Biochemist: The target is an ArpU family transcriptional regulator: MSAQVQEQLSFLQPVNETEVRKAVVKELKEYKTLRVALQNRQELREKGIGQLFPRLQPTETINELKANQIDRALQYSLDEIERRIVEEKYLSTSRVKDINVYLDLGLTKDQYYTKKKDAIRQIATALGMI

The starting antibody Fv, numbered sequentially along its heavy (HC) and light (LC) chains, is: VH: QVQLQESGPGLVAPSQSLSITCTVSGFSLTDYDVNWVRQPPGKGLEWLGMIYLTGKKKYNSALKSRLSISKDNSKSQVFLKMNSLHTDDTARYYCARTPSRRFDYWGQGTTVTVSS VL: DIVLTQSPASLSASVGETVTITCRASGNVGYYLAWYQQKQGKSPQLLVYYTSKLADGVPSRFSGSGSGTQYSLKINSLQPDDFGSYYCQHTNKGYTFGGGTKLEIK

The predicted pose of the binder on its target:
């Protein structure tokens, strides 16, 4: 394969994996917060109360759409191991180290990082980031 | 169609061992965890333990010394063994499929009576 | 280990009423709380998972809520088929059930 063809194939490959991972992780952190916000809004609706705190940005519809899209990505675009990794690493009540996650799941280090990378890529694809 | 079915001995003497087989269909044991739960007559649900899709096992700490869980992926079977039975171990025993932190399909359960 | 305490232990209500069953955890269980219904003589059935998501086929008159250590299952407009026992379950580093709530129709 000529160097020119190899350069064009490199241009067609997916963008920076580190950048993709950072973007997905940011959205997953927001998703945790969005779940709390939706839950609080549901409570106010049930009690007939408009709002308790000042509204600094009109983001409710966007936040609901984001939470729903991330929810569908987690439920329908991942296999069971991929989902467990994302849930344990990024969506648990406290942050945990990668080694604690893969030991708890009974995965080798290589299996864990391969599946985590695949999960991140599947979420990015489902959300239209790549 | 997802199904789980427990098969056990029915009646077992105290101090003996209990073995129950959970036979599954409609899914692979390499794709889902399986959990064991029991329910004494007229009482609530008690989690016994689980086997992860990876083969890793976890047990209820109160029962850990007497429990062993294993599986045969090729036969679609999960096994529960409990040693040193007491009459308090009389219960209906269930296996359940577990996608991510919920038991979405349960077997109908098998009753085990521990009595002399 | 985290202990789940359900209240009330027993509850009687009429068809058409709205009831709420509570589940209190001895520590933070987060998002991963589930609810099960068990009718007499039957296996438990999943109602709610991830605190508030309804399992497939569950009527919308059921709803789950809560966070941290306090969780609730609400049943609007009780139907005759709703009687039975209800169990909460946390799923952090193992699985533990609450003691159950028996719902009896008046």
């Amino acid at each position: 394969m000529s160097a020119q063809v190899q350069e064009q194939l490199s241009f067609l490959q997916p963008v920076n994996e580190t950048e993709v991972r950072k973007a997905v992780v940011k959205e997953l952190k927001e998703y945790k917060t969005l779940r709390v916000a939706l839950q609080n809004r549901q409570e106010l609706r049930e009690k007939g109360i408009g709002q308790l705190f000042p509204r600094l940005q009109p983001t409710e519809t966007i936040n609901e759409l984001k939470a729903n899209q991330i929810d569908r990505a987690l439920q329908y675009s991942l296999d069971e191991i991929e989902r467990r990794i994302v849930e344990e690493k990024y969506l648990s009540t406290s942050r945990v180290k990668d080694i604690n996650v893969y030991l708890d799941l009974g995965l080798t280090k290589d299996q864990y990082y391969t599946k985590k990378k695949d999960a991140i890529r599947q979420i990015a694809t489902a959300l239209g980031m790549i | 169609q997802v199904q789980l079915q427990e098969s056990g001995p029915g009646l077992v003497a105290p101090s003996q061992s209990l073995s129950i087989t959970c036979t599954v269909s409609g899914f692979s044991l390499t794709d889902y965890d399986v959990n064991w739960v029991r329910q004494p007559p007229g009482k609530g649900l008690e989690w016994l333990g689980m086997i992860y899709l990876t083969g890793k096992k976890k047990y209820n700490s109160a029962l850990k010394s007497r429990l062993s869980i294993s599986k045969d992926n090729s036969k679609s079977q999960v096994f529960l063994k409990m040693n040193s039975l007491h009459t308090d171990d009389t219960a209906r025993y269930y296996c359940a499929r577990t996608p991510s932190r919920r038991f979405d399909y349960w077997g109908q359960g098998t009753t085990v009576t521990v009595s002399s | 280990d985290i202990v789940l305490t359900q209240s009330p232990a027993s509850l009687s209500a009429s068809v058409g009423e709205t009831v709420t069953i509570t589940c209190r955890a001895s520590g933070n269980v987060g998002y991963y709380l589930a609810w099960y219904q068990q009718k007499q003589g039957k296996s438990p059935q999943l109602l709610v998972y991830y605190t508030s998501k309804l399992a497939d086929g569950v009527p919308s008159r059921f709803s789950g809520s809560g966070s941290g250590t306090q969780y609730s299952l609400k049943i609007n407009s009780l139907q005759p088929d709703d009687f039975g026992s209800y169990y909460c379950q946390h799923t952090n580093k193992g699985y533990t059930f609450g003691g159950g709530t028996k719902l009896e129709i008046k």

Structural biologist: Every structure and binding change here is a computational prediction, not an observation.

Biochemist: In the first round, which way does affinity move with LC Y50R?

Structural biologist: Downward, in the prediction. The CDR-L2 tyrosine hydrogen-bonds to target E87. Arginine trades that for a salt bridge with target D71 but sits near positively charged target R35, and LC Y32 stops packing on E87. The new bridge apparently cannot compensate.

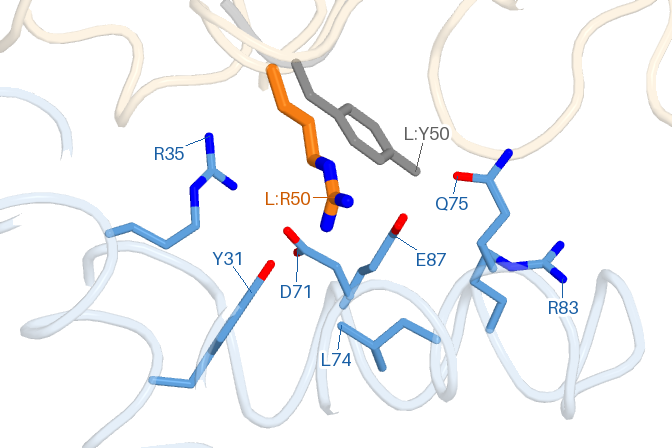
LC Y50R near target R35, D71 and E87, with the old side chain gray, the new one orange and target residues blue. These views use one predicted model apiece and draw its polar contacts as dashes; the discussion ignores those that don't recur across predictions.

Biochemist: Is the HC Y52F version a better binder than the running best?

Structural biologist: They're predicted to be on par, so tyrosine stays. Either ring in CDR-H2 packs against target L105, suggesting the hydroxyl is dispensable.

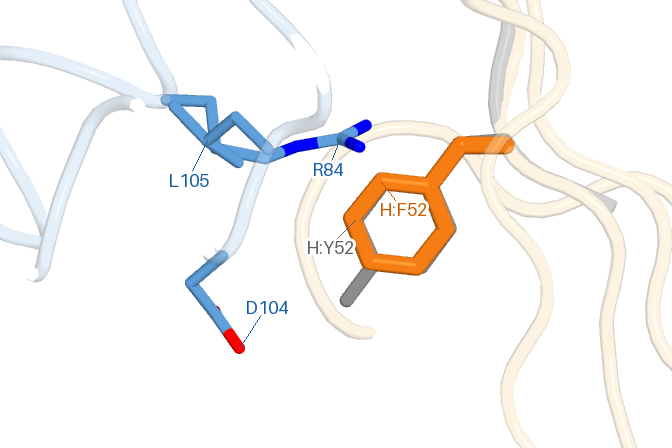
HC Y52F with target R84, D104 and L105.

Biochemist: Would HC T54I be a step backward?

Structural biologist: Yes, predicted binding worsens. This CDR-H2 threonine hydrogen-bonds to the backbone of target L105 and rests against target G106 and L107. Isoleucine lacks a hydroxyl, which may be the problem, though the variant cannot be placed reliably.

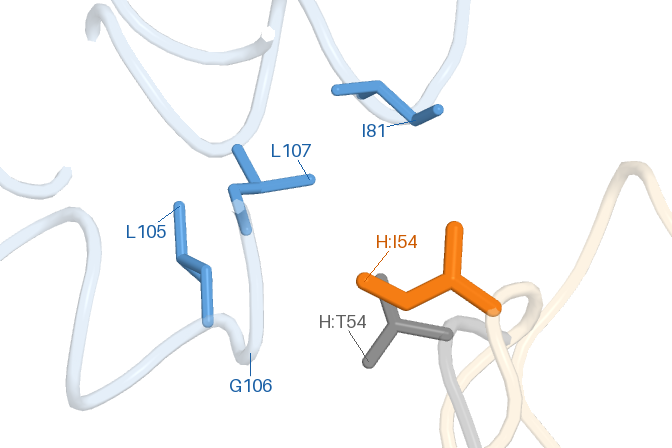
HC T54I with target L105, G106 and L107.

Biochemist: Where does HC R102K take affinity?

Structural biologist: Nowhere, by the prediction, so arginine stays. It has no consistent target contact from CDR-H3 at this stage, and lysine keeps the charge while only grazing target Q75.

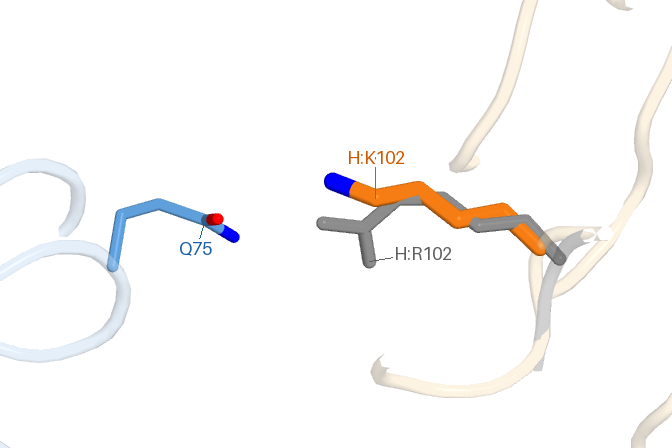
HC R102K with target Q75.

Biochemist: Does HC P99G beat the running best?

Structural biologist: No, they're modelled as level, and proline remains. Both residues just brush target E80 from CDR-H3. HC S100 and LC Y32 lose contacts with target E87, at no evident cost.

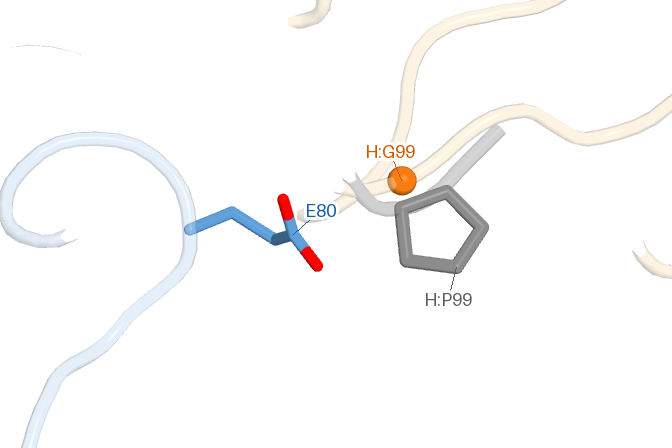
HC P99G with target E80.

Biochemist: Would HC D33N set the binder back?

Structural biologist: Yes, predicted binding falls sharply. The CDR-H1 aspartate forms a salt bridge with target R84. Asparagine is similar in size but neutral, so the charge probably matters, although the variant has no trustworthy pose.

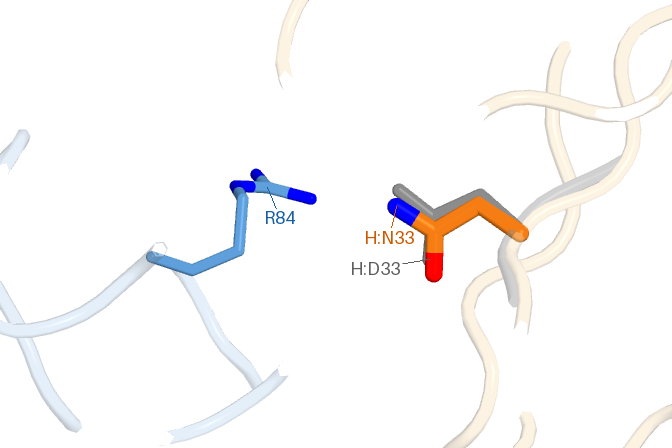
HC D33N laid onto the earlier design's pose, with target R84.

Biochemist: Which direction does affinity go with LC V29N?

Structural biologist: Upward, as computed, making this the running best. Neither residue touches the target consistently, and HC S100 loses its hydrogen bond to target E87, so contacts don't explain the gain. A polar residue might subtly reshape CDR-L1.

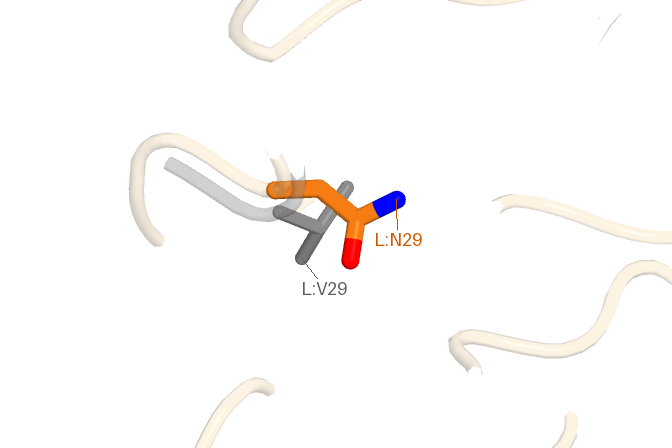
LC V29N, with no target residue close enough to draw.

Biochemist: Is adding HC Y52L an improvement on that?

Structural biologist: Yes, it's predicted to bind better and is carried forward. Leucine packs on target L105 as tyrosine does. HC S100 and LC Y50 gain contacts with target E87, while HC R101 loses its salt bridge to target E88. Since phenylalanine made no difference, a smaller, branched hydrophobe may fit better than a ring.

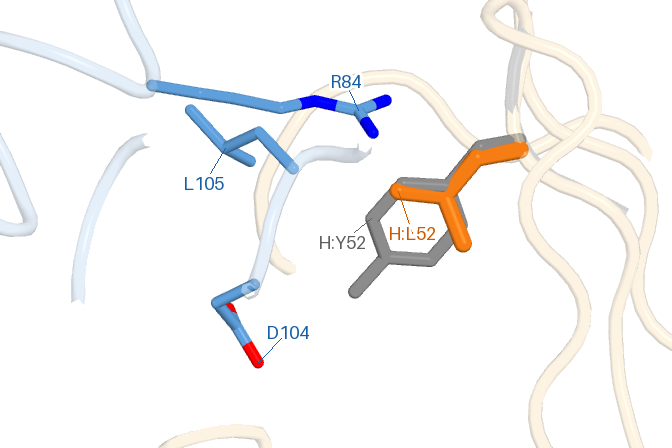
HC Y52L with target R84, D104 and L105.

Biochemist: Would HC T98Q be a step backward?

Structural biologist: More like standing still, in the model, so threonine stays. Its backbone, in CDR-H3, hydrogen-bonds to target R84, which glutamine hardly reaches. HC S100 gains a hydrogen bond to target E80 and loses one to E87, so the shifts may cancel.

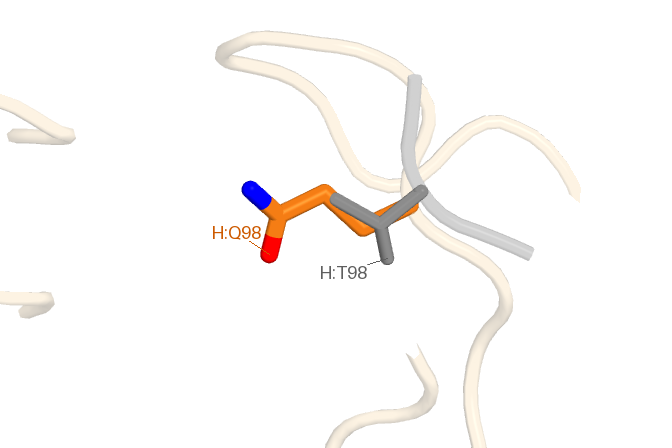
HC T98Q, with no target residue close enough to draw.

Biochemist: How does affinity respond to HC P99F?

Structural biologist: It's predicted to rise, giving a new running best. Proline skims target E80 and R84, and phenylalanine only skims Q75 and E80. However, HC S100 switches its hydrogen bond from target E87 to Q75, and HC K56 gains packing on target L105. Glycine didn't help, so the bulky ring may be repositioning the loop.

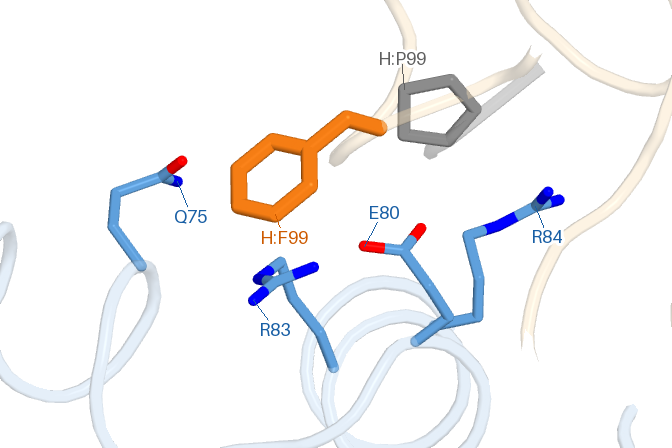
HC P99F with target Q75, E80, R83 and R84.

Biochemist: Next round, is the LC K53L version the better binder?

Structural biologist: No, it's expected to be poorer. The CDR-L2 lysine forms a salt bridge with target D71, whereas leucine leans on target R35. The HC S100 bond to target Q75 also goes. Nonpolar packing seems an inadequate replacement for the charge pair.

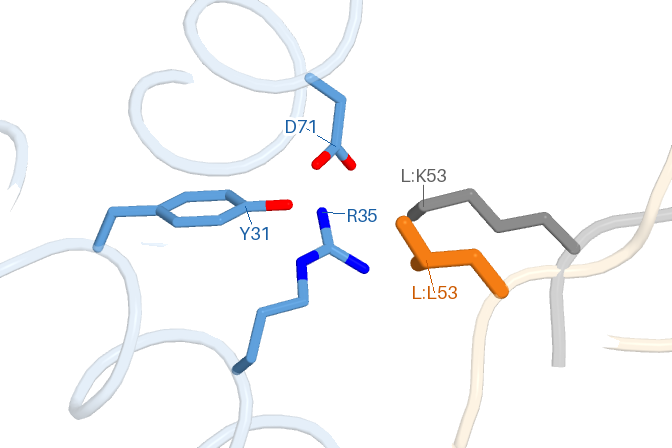
LC K53L with target Y31, R35 and D71.

Biochemist: Would LC S52N lose ground?

Structural biologist: No, predicted binding holds steady, and serine stays. Both small polar residues sit in CDR-L2 at the fringe of the interface, scarcely meeting target Q42.

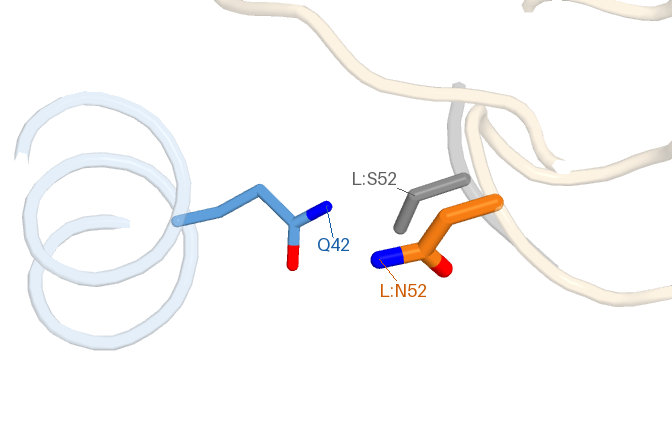
LC S52N with target Q42.

Biochemist: Which way does LC Y32K move affinity?

Structural biologist: Downward, the model says. The CDR-L1 tyrosine lies against target E87. Lysine could in principle pair with that glutamate but finds no lasting contact, and HC R101 loses its packing on target R84 and E87. The ring probably helps organize this patch.

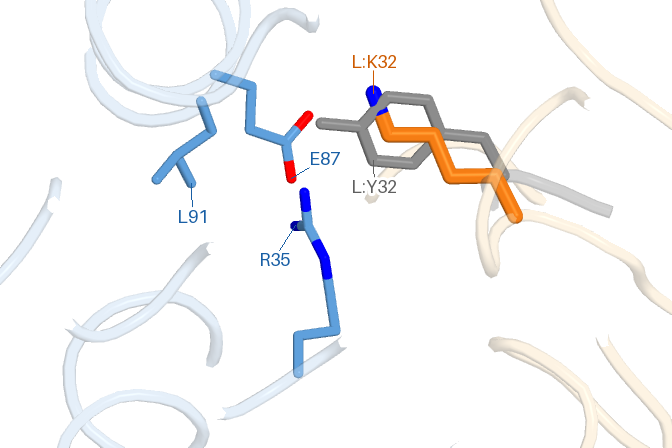
LC Y32K with target R35, E87 and L91.

Biochemist: Does LC N29S outdo the running best?

Structural biologist: No, they're predicted to be comparable, so asparagine remains. By now it packs on target T93, a contact serine lacks. That contact therefore seems minor, and being polar may matter more here.

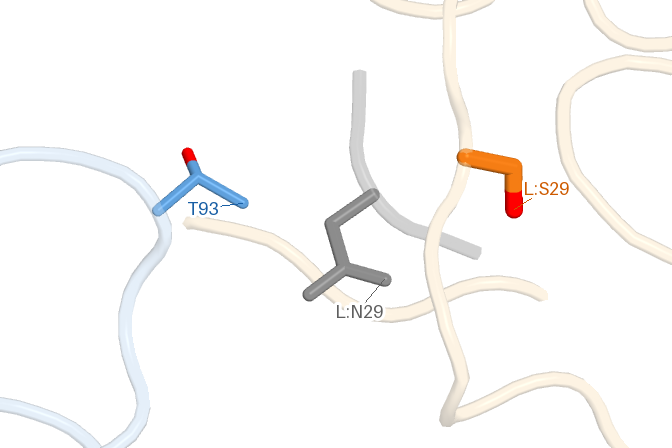
LC N29S with target T93.

Biochemist: Would LC Y31N be a setback?

Structural biologist: Yes, computed binding weakens. This CDR-L1 tyrosine packs on target R35, and aromatic rings generally suit arginine. Asparagine instead hydrogen-bonds to target Q39, while LC Y32 and LC Y50 both lose hold of target E87. The ring may support its neighbours too.

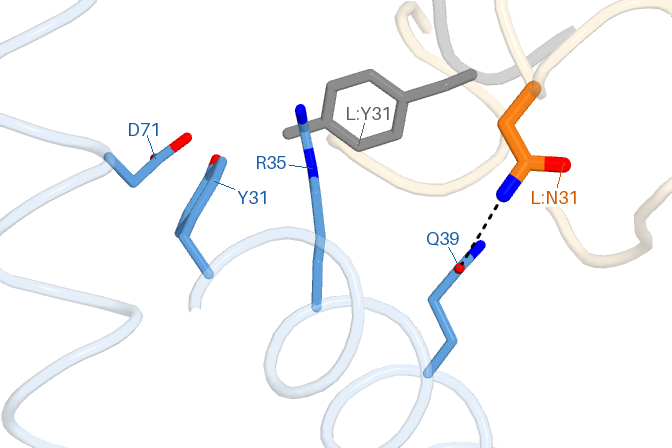
LC Y31N with target R35, Q39 and D71.

Biochemist: Where does affinity go with HC S100I?

Structural biologist: Steeply downward, in the prediction. The CDR-H3 serine hydrogen-bonds to target Q75, bonds through its backbone to target E80, and packs on target R83. Isoleucine packs on Q75 and R83 but makes neither bond. It is probably too bulky and nonpolar for this polar site.

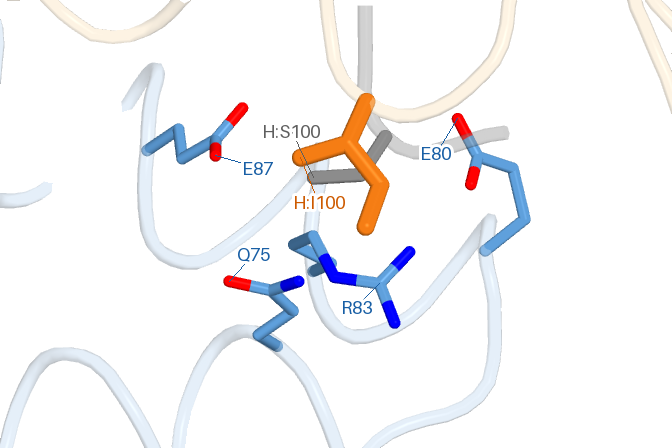
HC S100I with target Q75, E80, R83 and E87.

Biochemist: Which design comes out best overall?

Structural biologist: The one carrying LC V29N and HC Y52L/P99F, which has a confidently modelled interface and is predicted to bind far better than the start: VH: QVQLQESGPGLVAPSQSLSITCTVSGFSLTDYDVNWVRQPPGKGLEWLGMILLTGKKKYNSALKSRLSISKDNSKSQVFLKMNSLHTDDTARYYCARTFSRRFDYWGQGTTVTVSS VL: DIVLTQSPASLSASVGETVTITCRASGNNGYYLAWYQQKQGKSPQLLVYYTSKLADGVPSRFSGSGSGTQYSLKINSLQPDDFGSYYCQHTNKGYTFGGGTKLEIK

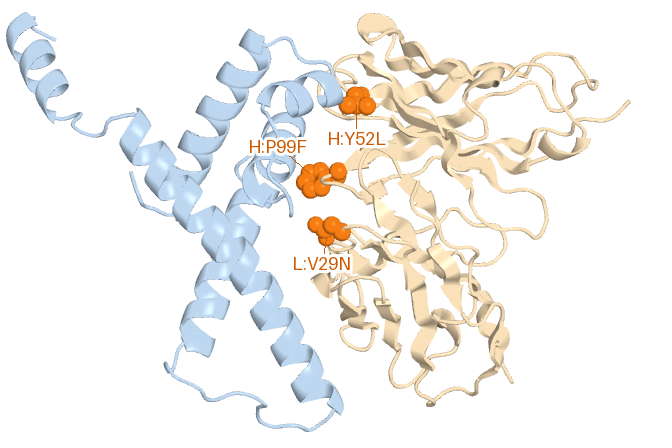
The final complex, with the target pale blue, the binder pale orange and side chains that differ from the start as orange spheres.

Biochemist: So what does this target want from a binder?

Structural biologist: Along the target's helical stretch from D71 to E87, the predictions favor polar and charged partners: a small hydrogen-bonding serine at HC 100, LC K53 opposite D71, and HC R101 against E87, though that last position is untested. They also favor aspartate at HC 33, even though its bridge to target R84 is not among the final design's steady contacts.

Around target L105, they favor leucine at HC 52 and threonine at HC 54, with HC K56 and HC K58 engaging target D104. Tyrosines at LC 31, 32 and 50 cover target R35 and E87. With little direct contact, phenylalanine at HC 99 and a small polar residue at LC 29 are also preferred, for less certain reasons.

The predictions argue against neutralizing HC D33, putting hydrophobes at HC 54, HC 100 or LC 53, and exchanging those LC tyrosines for charged or small polar side chains, even when a new salt bridge or hydrogen bond forms.